Mutational analysis of an antibody Fv designed against a bacterial DUF559 domain-containing protein

Target sequence: MRRLIPYRRDLKERAQELRKNMTLAELTLWDKIRRKATGAEFHRQVPLLDYIVDFYCHEIGLAIELDGSIHENQIIEDGLRQGRLEEKGVHFLRFTNEEVFKDIDAVIIAIEDRIEECL

Starting Fv sequence: VH: QVQLVQSGAEVKKPGASVKVSCKASGYTSSLSITNWMRQAPGQGLEWMGWILTDDDEATYADKFQGRVTFTLDTSISTAYMELSRLRSDDTAVYYCARLDFSFSSPSSLSEIWGQGTLVTVSS VL: DVVMTQSPLSLPVTLGQPASISCRSSQSLSYSNGYIDLHWYLQKPGQSPQLLIYLVSYRASGVPDRFSGSGSGTDFTLKISRVEAEDVGVYYCMQRLGFLATFGQGTKLEIK

Computed backbone of the complex, before any changes:
Amino acid sequence: MRRLIPYRRDLKERAQELRKNMTLAELTLWDKIRRKATGAEFHRQVPLLDYIVDFYCHEIGLAIELDGSIHENQIIEDGLRQGRLEEKGVHFLRFTNEEVFKDIDAVIIAIEDRIEECL
Amino acid sequence: QVQLVQSGAEVKKPGASVKVSCKASGYTSSLSITNWMRQAPGQGLEWMGWILTDDDEATYADKFQGRVTFTLDTSISTAYMELSRLRSDDTAVYYCARLDFSFSSPSSLSEIWGQGTLVTVSS
Amino acid sequence: DVVMTQSPLSLPVTLGQPASISCRSSQSLSYSNGYIDLHWYLQKPGQSPQLLIYLVSYRASGVPDRFSGSGSGTDFTLKISRVEAEDVGVYYCMQRLGFLATFGQGTKLEIK
Repeated sequence: MRRLIPYRRDLKERAQELRKNMTLAELTLWDKIRRKATGAEFHRQVPLLDYIVDFYCHEIGLAIELDGSIHENQIIEDGLRQGRLEEKGVHFLRFTNEEVFKDIDAVIIAIEDRIEECL
Repeated sequence: QVQLVQSGAEVKKPGASVKVSCKASGYTSSLSITNWMRQAPGQGLEWMGWILTDDDEATYADKFQGRVTFTLDTSISTAYMELSRLRSDDTAVYYCARLDFSFSSPSSLSEIWGQGTLVTVSS
Repeated sequence: DVVMTQSPLSLPVTLGQPASISCRSSQSLSYSNGYIDLHWYLQKPGQSPQLLIYLVSYRASGVPDRFSGSGSGTDFTLKISRVEAEDVGVYYCMQRLGFLATFGQGTKLEIK
């Protein structure tokens, strides 16, 4: 049983906008994980605290993020964001857009393996 | 193979509405985007917006906001575009295009276009 | 809105020779993570458009390897290494930054 993670209420409208503007990489991954295809129920563009994560399963606290080439400043800022969410029990899996486009099967295997670890 | 078949040509008067259908054959339940474009005679392509099959969310280009509606009937694999308050400058060939996300490698990505539907608006 | 400007607008080419089409955007199409939502289409005479190149440099299914795409930021290029008769038509670039897509004006490729 997972505790609900609070989020800033104004993020609801931003999350709706992001769902309408998903990248091809995000949609490629979404096709493979939607409708519990992995056995876990993922949602798109989910508000958690002050942040929106790309994909999230509430039942196991697993966030999946599609990050491309991360610059030094983004790595530091993402680390702070990730650390705050991990304190709330969120687990992270991160993939690049290139991994999704070039090797989606490996991405799905990694997701399935992580889901098994959380069960 | 996947094909998109659009409804036939239409002649309309200014102020009327038109509804163009776009029926897919051979499609599965995979995630897809349906884009709508138009091409006025002798002109280039103009994007009108898109609709995603998973949650029926539609996005419209600003120029068409308030005049165009995209809908889906997934039971018959058909997308619809309805354009209201037609003007003579809406005369164009209207296209649907569908992008499927059920591919195993980058080189297998494909986008299929319908044959186009001529809509003529004249008084 | 993002404006896409193609050059040249008319491109007569001798069979078997290379061709190059430029597409320039009014603002950077690059996301901070390096993702670029830029695509190329070909409309052959009397036909519907077809996707040729997606995400700058990926060839769509069934597209021959004589077609290649490159670019970043605001400047993008489609190249045909050896033009064949079947390549005649109008080429469009298209961007999808955010939720709004726009096409370039088109480049008509003809055999001289």

The target, a bacterial DUF559 domain-containing protein, presents a largely helical site. Its Leu24, Leu27, Trp30 and Phe101 provide nonpolar surface, and its Lys20, Arg34, Arg35 and Arg44 provide positive charge. Residues are numbered sequentially along each chain, not by an antibody scheme. All structures and changes in binding are computed, not measured. Each step mutates the best design so far, called the template, and is compared with it.

Step 1 is heavy-chain Ser102→Gly/Pro106→Ile, in CDR-H3. Ser102 grazes target Asp31 and Lys32, while Pro106 rests against target Phe101 and Lys102. Given these mutations, the Fv is predicted to bind better, and it becomes the template. Ile106 still packs against target Phe101 and adds a backbone-to-backbone hydrogen bond with it, while the backbone of heavy-chain Phe103 bonds to target Lys32. Replacing proline frees an amide NH and glycine may let the loop settle, but their contributions cannot be separated.

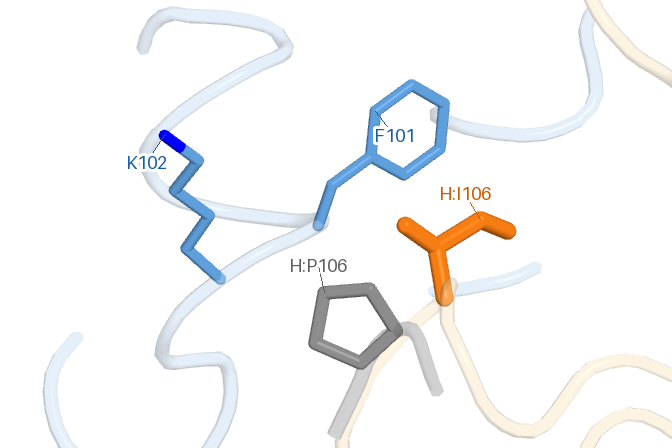
Heavy-chain Pro106→Ile beside target Phe101 and Lys102, with the old side chain gray, the new one orange and target residues blue. These views use one predicted model apiece and draw its polar contacts as dashes; the description keeps to bonds found in a majority of the models.

Step 2 is light-chain Tyr31→Pro, in CDR-L1, where the tyrosine lies against target Thr23, Ser69, Ile70 and His71. The variant keeps its predicted affinity, and the template stands. Proline makes no lasting contact, and light-chain Tyr35 shifts its packing from target Thr23 to target Phe101, which may offset the loss.

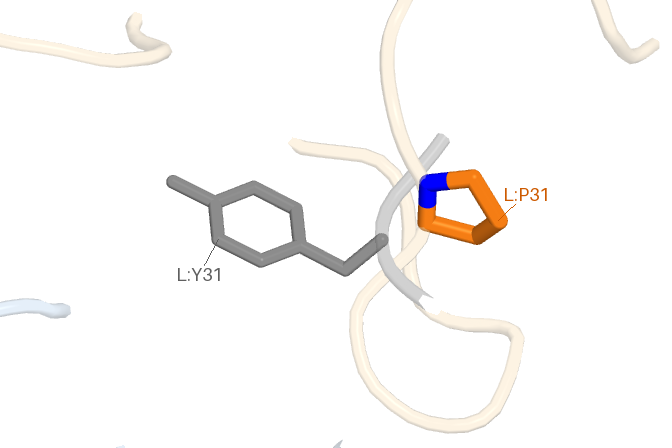
Light-chain Tyr31→Pro, with the old binder superposed on the new pose.

Step 3 is heavy-chain Asp54→Lys, in CDR-H2. The aspartate forms salt bridges with target Arg34 and Arg35. With lysine in place, modelled engagement is far worse than the template's, and the mutation is dropped. No reliable pose emerges, probably because a positive charge now faces the arginines.

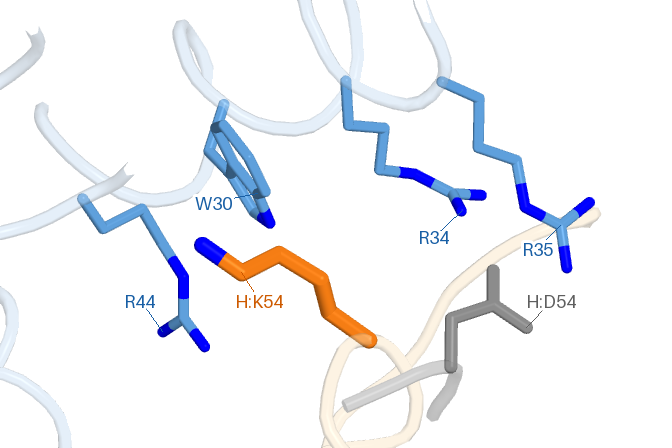
Heavy-chain Asp54→Lys overlaid on the earlier pose, with target Trp30, Arg34, Arg35 and Arg44.

Step 4 is heavy-chain Ala58→Asp/light-chain Arg96→Tyr. Ala58, in CDR-H2, just reaches target Lys20, and Arg96, in CDR-L3, has no persistent contact. The prediction is that the pair may render the Fv far less potent at binding, so it is discarded. The variant cannot be placed with confidence, and the sparse original contacts do not explain why.

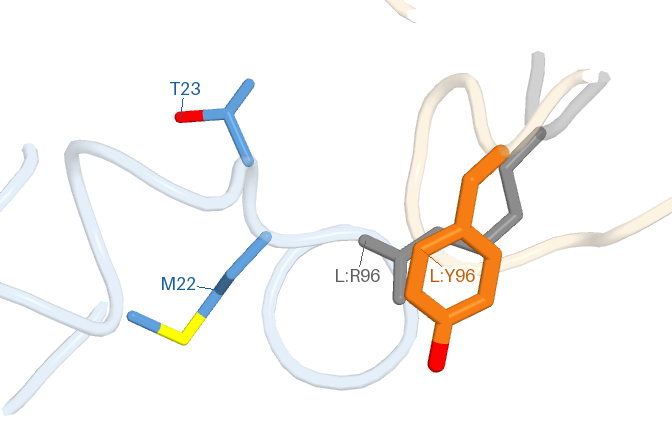
Light-chain Arg96→Tyr overlaid on the earlier pose, with target Met22 and Thr23.

Step 5 is heavy-chain Ser29→Asp/Ser104→Thr. Ser29, in CDR-H1, hydrogen-bonds through its backbone to target Arg34, and Ser104, in CDR-H3, brushes target Ile104. The pair leaves a binder predicted to be about as good, and is not adopted. Asp29 keeps the backbone bond, which needs no particular side chain, and Thr104 stays peripheral. Heavy-chain Trp50 trades target Lys20 for Leu27, and light-chain Tyr35 reaches target Phe101, without evident net benefit.

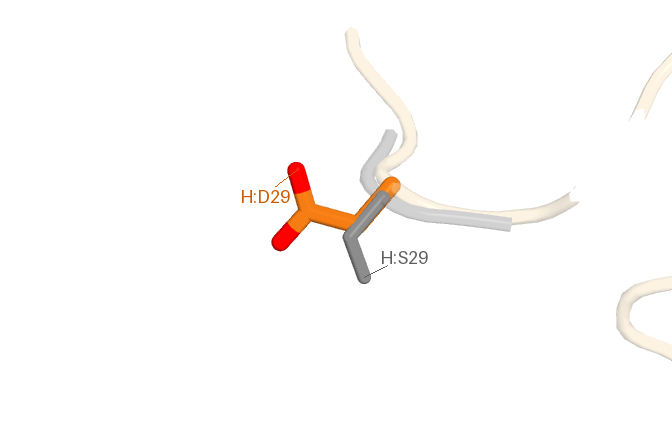
Close-up of heavy-chain Ser29→Asp.

Step 6 is light-chain Asn33→Gly/Gly34→Ala, in CDR-L1. Asn33 bonds to the backbone of target Asp67 and touches target Gly68, whereas Gly34 has no stable contact. Given both mutations, the Fv is expected to bind better, and it becomes the template. The Gly33 backbone bonds to target Asn97, and Ala34 takes over the contact with target Gly68. Light-chain Tyr35 gives up target Thr23 and its bond to the target Leu24 backbone to lie against target Asn97 and Phe101. Moving the glycine plausibly lets the loop adopt a closer fit.

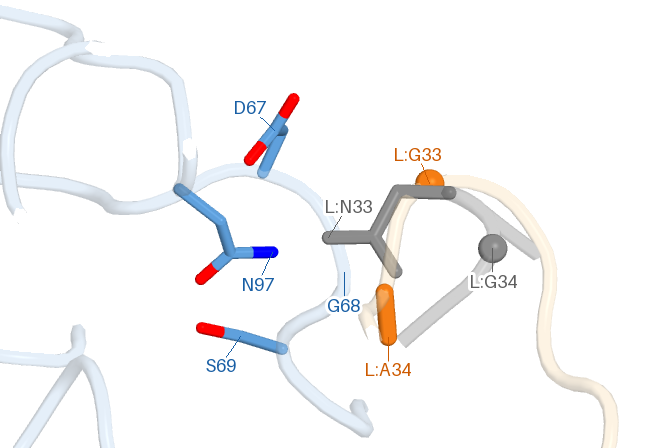
Light-chain Asn33→Gly/Gly34→Ala with target Asp67, Gly68, Ser69 and Asn97.

Step 7 is heavy-chain Asp54→Leu/Ile106→Ser. Asp54 bonds to target Trp30 and pairs with target Arg34 and Arg35. Ile106 contacts target Leu24 and Phe101, bonding to the latter's backbone. The variant loses much of its predicted affinity and is set aside. It has no dependable pose. Lost charge pairing, lost nonpolar packing or both could be responsible.

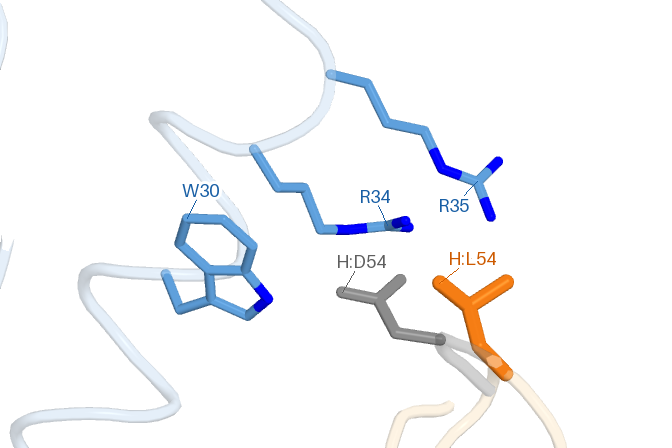
Heavy-chain Asp54→Leu overlaid on the earlier pose, with target Trp30, Arg34 and Arg35.

Step 8 is light-chain Tyr31→Arg, where the tyrosine now leans on target Ile70. With arginine in place, computed engagement roughly matches that of the template, which is retained. Arginine finds no steady partner, suggesting that the ring's contact contributes little.

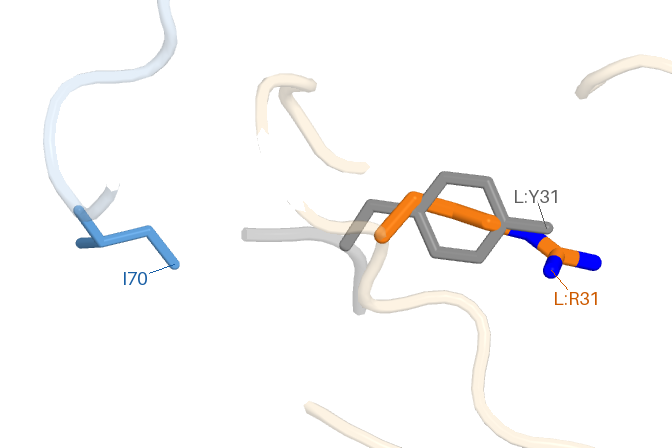
Light-chain Tyr31→Arg with target Ile70.

Step 9 is light-chain Ser32→Asn, at a CDR-L1 position that skims target Gly68. By prediction, this may leave the Fv about equally potent at binding, and serine stays. Asparagine only grazes target Gly68 and Ile75, consistent with a place on the rim.

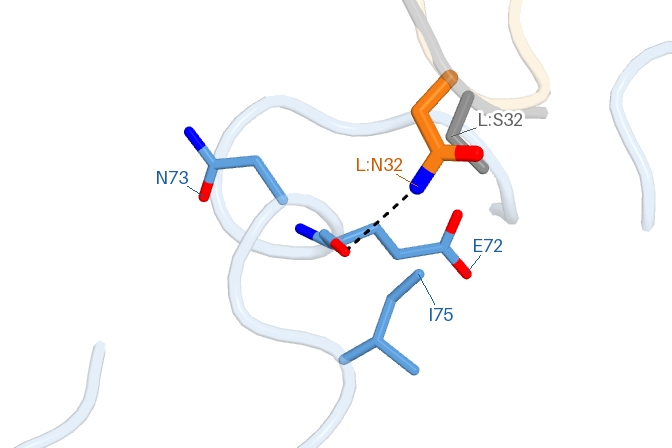
Light-chain Ser32→Asn with target Glu72, Asn73 and Ile75.

Step 10 is heavy-chain Leu31→Tyr/light-chain Phe99→Lys. Leu31, in CDR-H1, nestles among target Leu27, Trp30, Asp31 and Arg34, with a backbone bond to target Asp31. Phe99, in CDR-L3, rests on target Glu17 and Asn21. The pair leaves a far weaker predicted binder and is rejected. No confident model of the complex results. Tyrosine may be too bulky for the leucine's niche and lysine may forfeit the ring's packing, but neither effect is isolated.

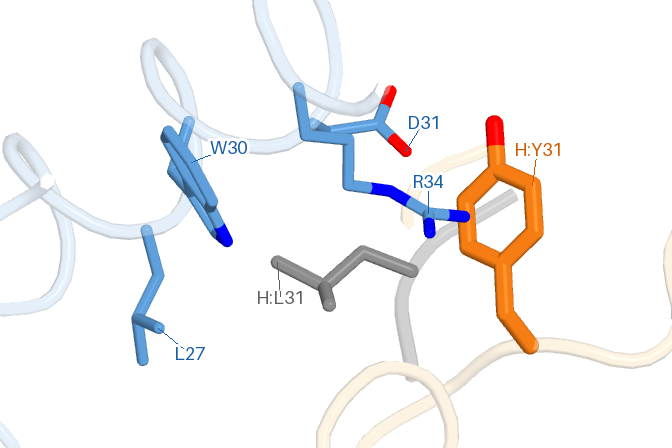
Heavy-chain Leu31→Tyr overlaid on the earlier pose, with target Leu27, Trp30, Asp31 and Arg34.

Step 11 is heavy-chain Leu99→Arg, in CDR-H3, where leucine lightly touches target Leu24. Given arginine, the Fv is expected to bind worse, so leucine stays. The contact remains marginal and does not itself explain the result, although a charge beside nonpolar surface may be costly.

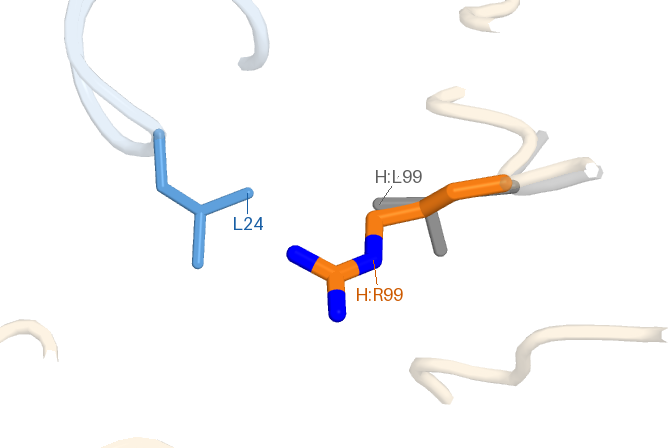
Heavy-chain Leu99→Arg with target Leu24.

Step 12 is heavy-chain Ser30→Thr/Leu52→Pro. Ser30, in CDR-H1, brushes target Asp31 and Arg34, and Leu52, in CDR-H2, sits against target Leu27. The variant's computed affinity falls sharply, and it is not kept. Its pose is uncertain. Proline could remove the leucine's packing and distort the loop, though the threonine may also contribute.

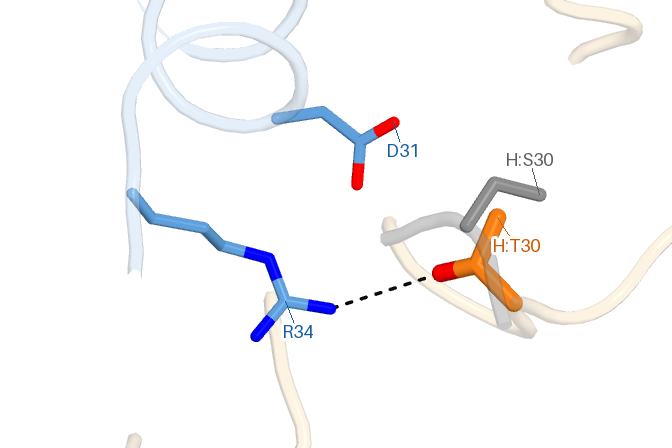
Heavy-chain Ser30→Thr with target Asp31 and Arg34.

Step 13 is heavy-chain Gly102→Ser/Ile106→Pro, restoring the starting residues. Gly102 grazes target Asp31 and Lys32, while Ile106 lies against target Leu24 and Phe101 and bonds to the latter's backbone. With the pair in place, predicted engagement is far worse, and the template stands. Pro106 touches target Thr28 and Phe101 but lacks the backbone bond, and Ser102 holds no contact. Heavy-chain Phe101 and Phe103 lose their backbone bonds to target Lys32, and Phe103 also leaves target Thr28. The glycine and isoleucine together thus appear to position much of CDR-H3.

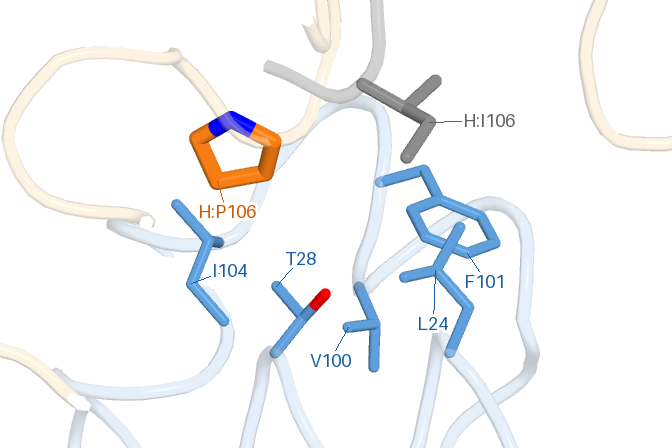
Heavy-chain Ile106→Pro with target Leu24, Thr28, Val100, Phe101 and Ile104.

Step 14 is light-chain Asp37→Glu, in CDR-L1, where aspartate scarcely reaches target Leu24. The modelling indicates that this may render the Fv more potent at binding, and the variant becomes the template. Glu37 packs against target Leu24 and hydrogen-bonds to its backbone, so the extra methylene probably supplies the necessary reach. Heavy-chain Asp54 also gains packing with target Arg34, and the light-chain Tyr35 backbone bonds to target Asn97.

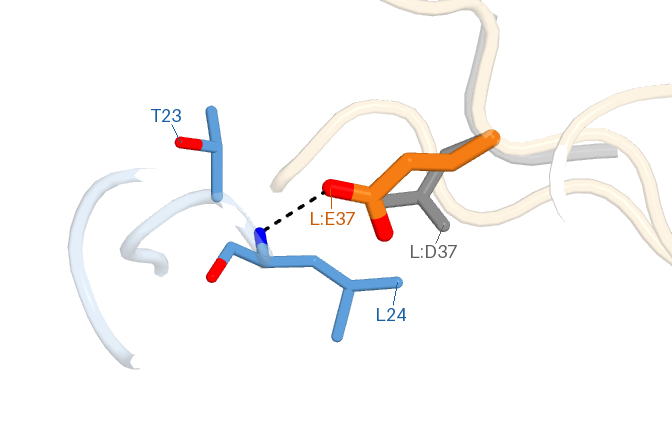
Light-chain Asp37→Glu with target Thr23 and Leu24.

Step 15 applies light-chain Ser32→Asn to this template, in which serine still skims target Gly68. It leaves a binder of about equal predicted strength and is not adopted. Asparagine makes the same glancing contact, apparently too slight to matter.

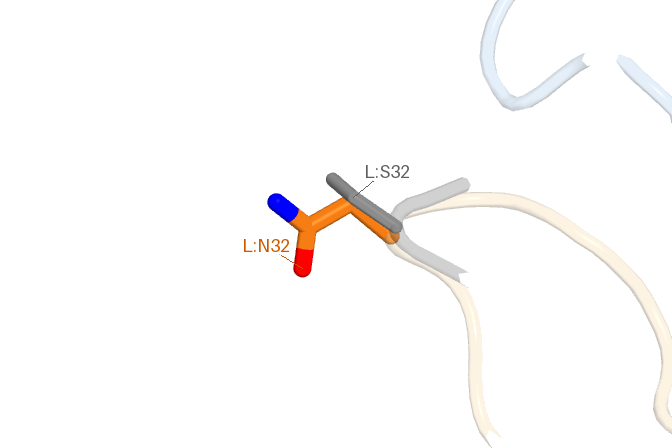
Close-up of light-chain Ser32→Asn.

Step 16 is heavy-chain Ser29→Gln/Leu31→His. Their backbones bond to target Arg34 and Asp31 respectively, and the leucine side chain lies among target Leu27, Trp30, Asp31 and Arg34. Given this pair, the Fv is predicted to bind far worse, and the template is kept. No trustworthy pose is found. Since position 29 accepts aspartate in step 5, the polar ring at 31 is the likelier cause, though it is not tested alone.

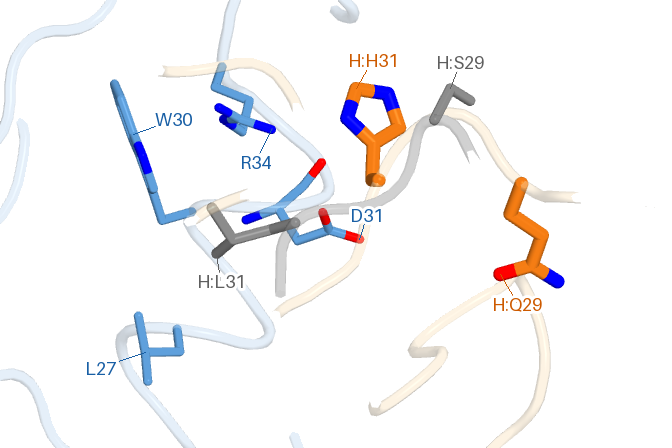
Heavy-chain Ser29→Gln/Leu31→His with target Leu27, Trp30, Asp31 and Arg34.

Step 17 applies light-chain Tyr31→Arg to the current template, where tyrosine still contacts target Ile70. The variant roughly keeps its predicted affinity and is not carried forward. Arginine merely brushes target Thr23, Gly68, Ser69 and Ile70, again suggesting a permissive position.

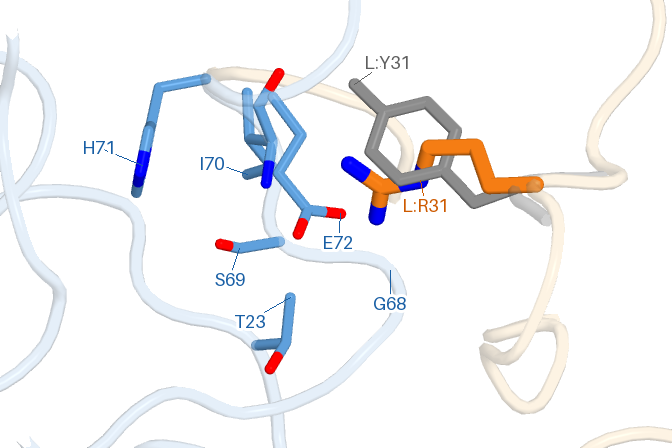
Light-chain Tyr31→Arg with target Thr23, Gly68, Ser69, Ile70, His71 and Glu72.

The best design combines heavy-chain Ser102→Gly/Pro106→Ile with light-chain Asn33→Gly/Gly34→Ala/Asp37→Glu. It is predicted to bind far better than the starting Fv, and its interface is modelled with moderate confidence.

Final sequence: VH: QVQLVQSGAEVKKPGASVKVSCKASGYTSSLSITNWMRQAPGQGLEWMGWILTDDDEATYADKFQGRVTFTLDTSISTAYMELSRLRSDDTAVYYCARLDFGFSSISSLSEIWGQGTLVTVSS VL: DVVMTQSPLSLPVTLGQPASISCRSSQSLSYSGAYIELHWYLQKPGQSPQLLIYLVSYRASGVPDRFSGSGSGTDFTLKISRVEAEDVGVYYCMQRLGFLATFGQGTKLEIK

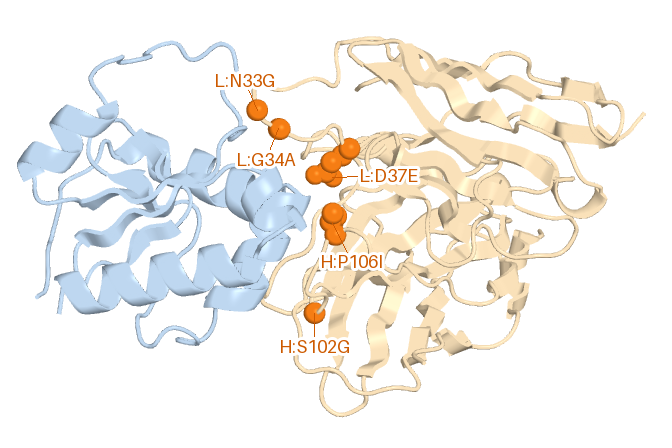
The final complex, with the target pale blue, the binder pale orange and side chains that differ from the start as orange spheres.

Against this target, the predictions favor a nonpolar core bordered by acidic residues. Heavy-chain Leu31, Trp50, Leu52 and Phe101 gather around target Leu27, while heavy-chain Ile106 and light-chain Tyr35 and Leu55 cover target Phe101. Heavy-chain Asp54 pairs with target Arg34 and Arg35. Heavy-chain Asp55 and Glu57, neither of them varied, pair with target Arg44 and Lys20 respectively.

The predictions also favor loops that make hydrogen bonds involving the backbone, as obtained with glycine and isoleucine at heavy-chain 102 and 106, glycine and alanine at light-chain 33 and 34, and the longer acid at light-chain 37. Light-chain 31 and 32 tolerate the replacements tried. They disfavor positive charge at heavy-chain 54 or 99 and, on the weaker evidence of paired mutations, polar aromatic rings at heavy-chain 31 and proline at heavy-chain 52 or 106.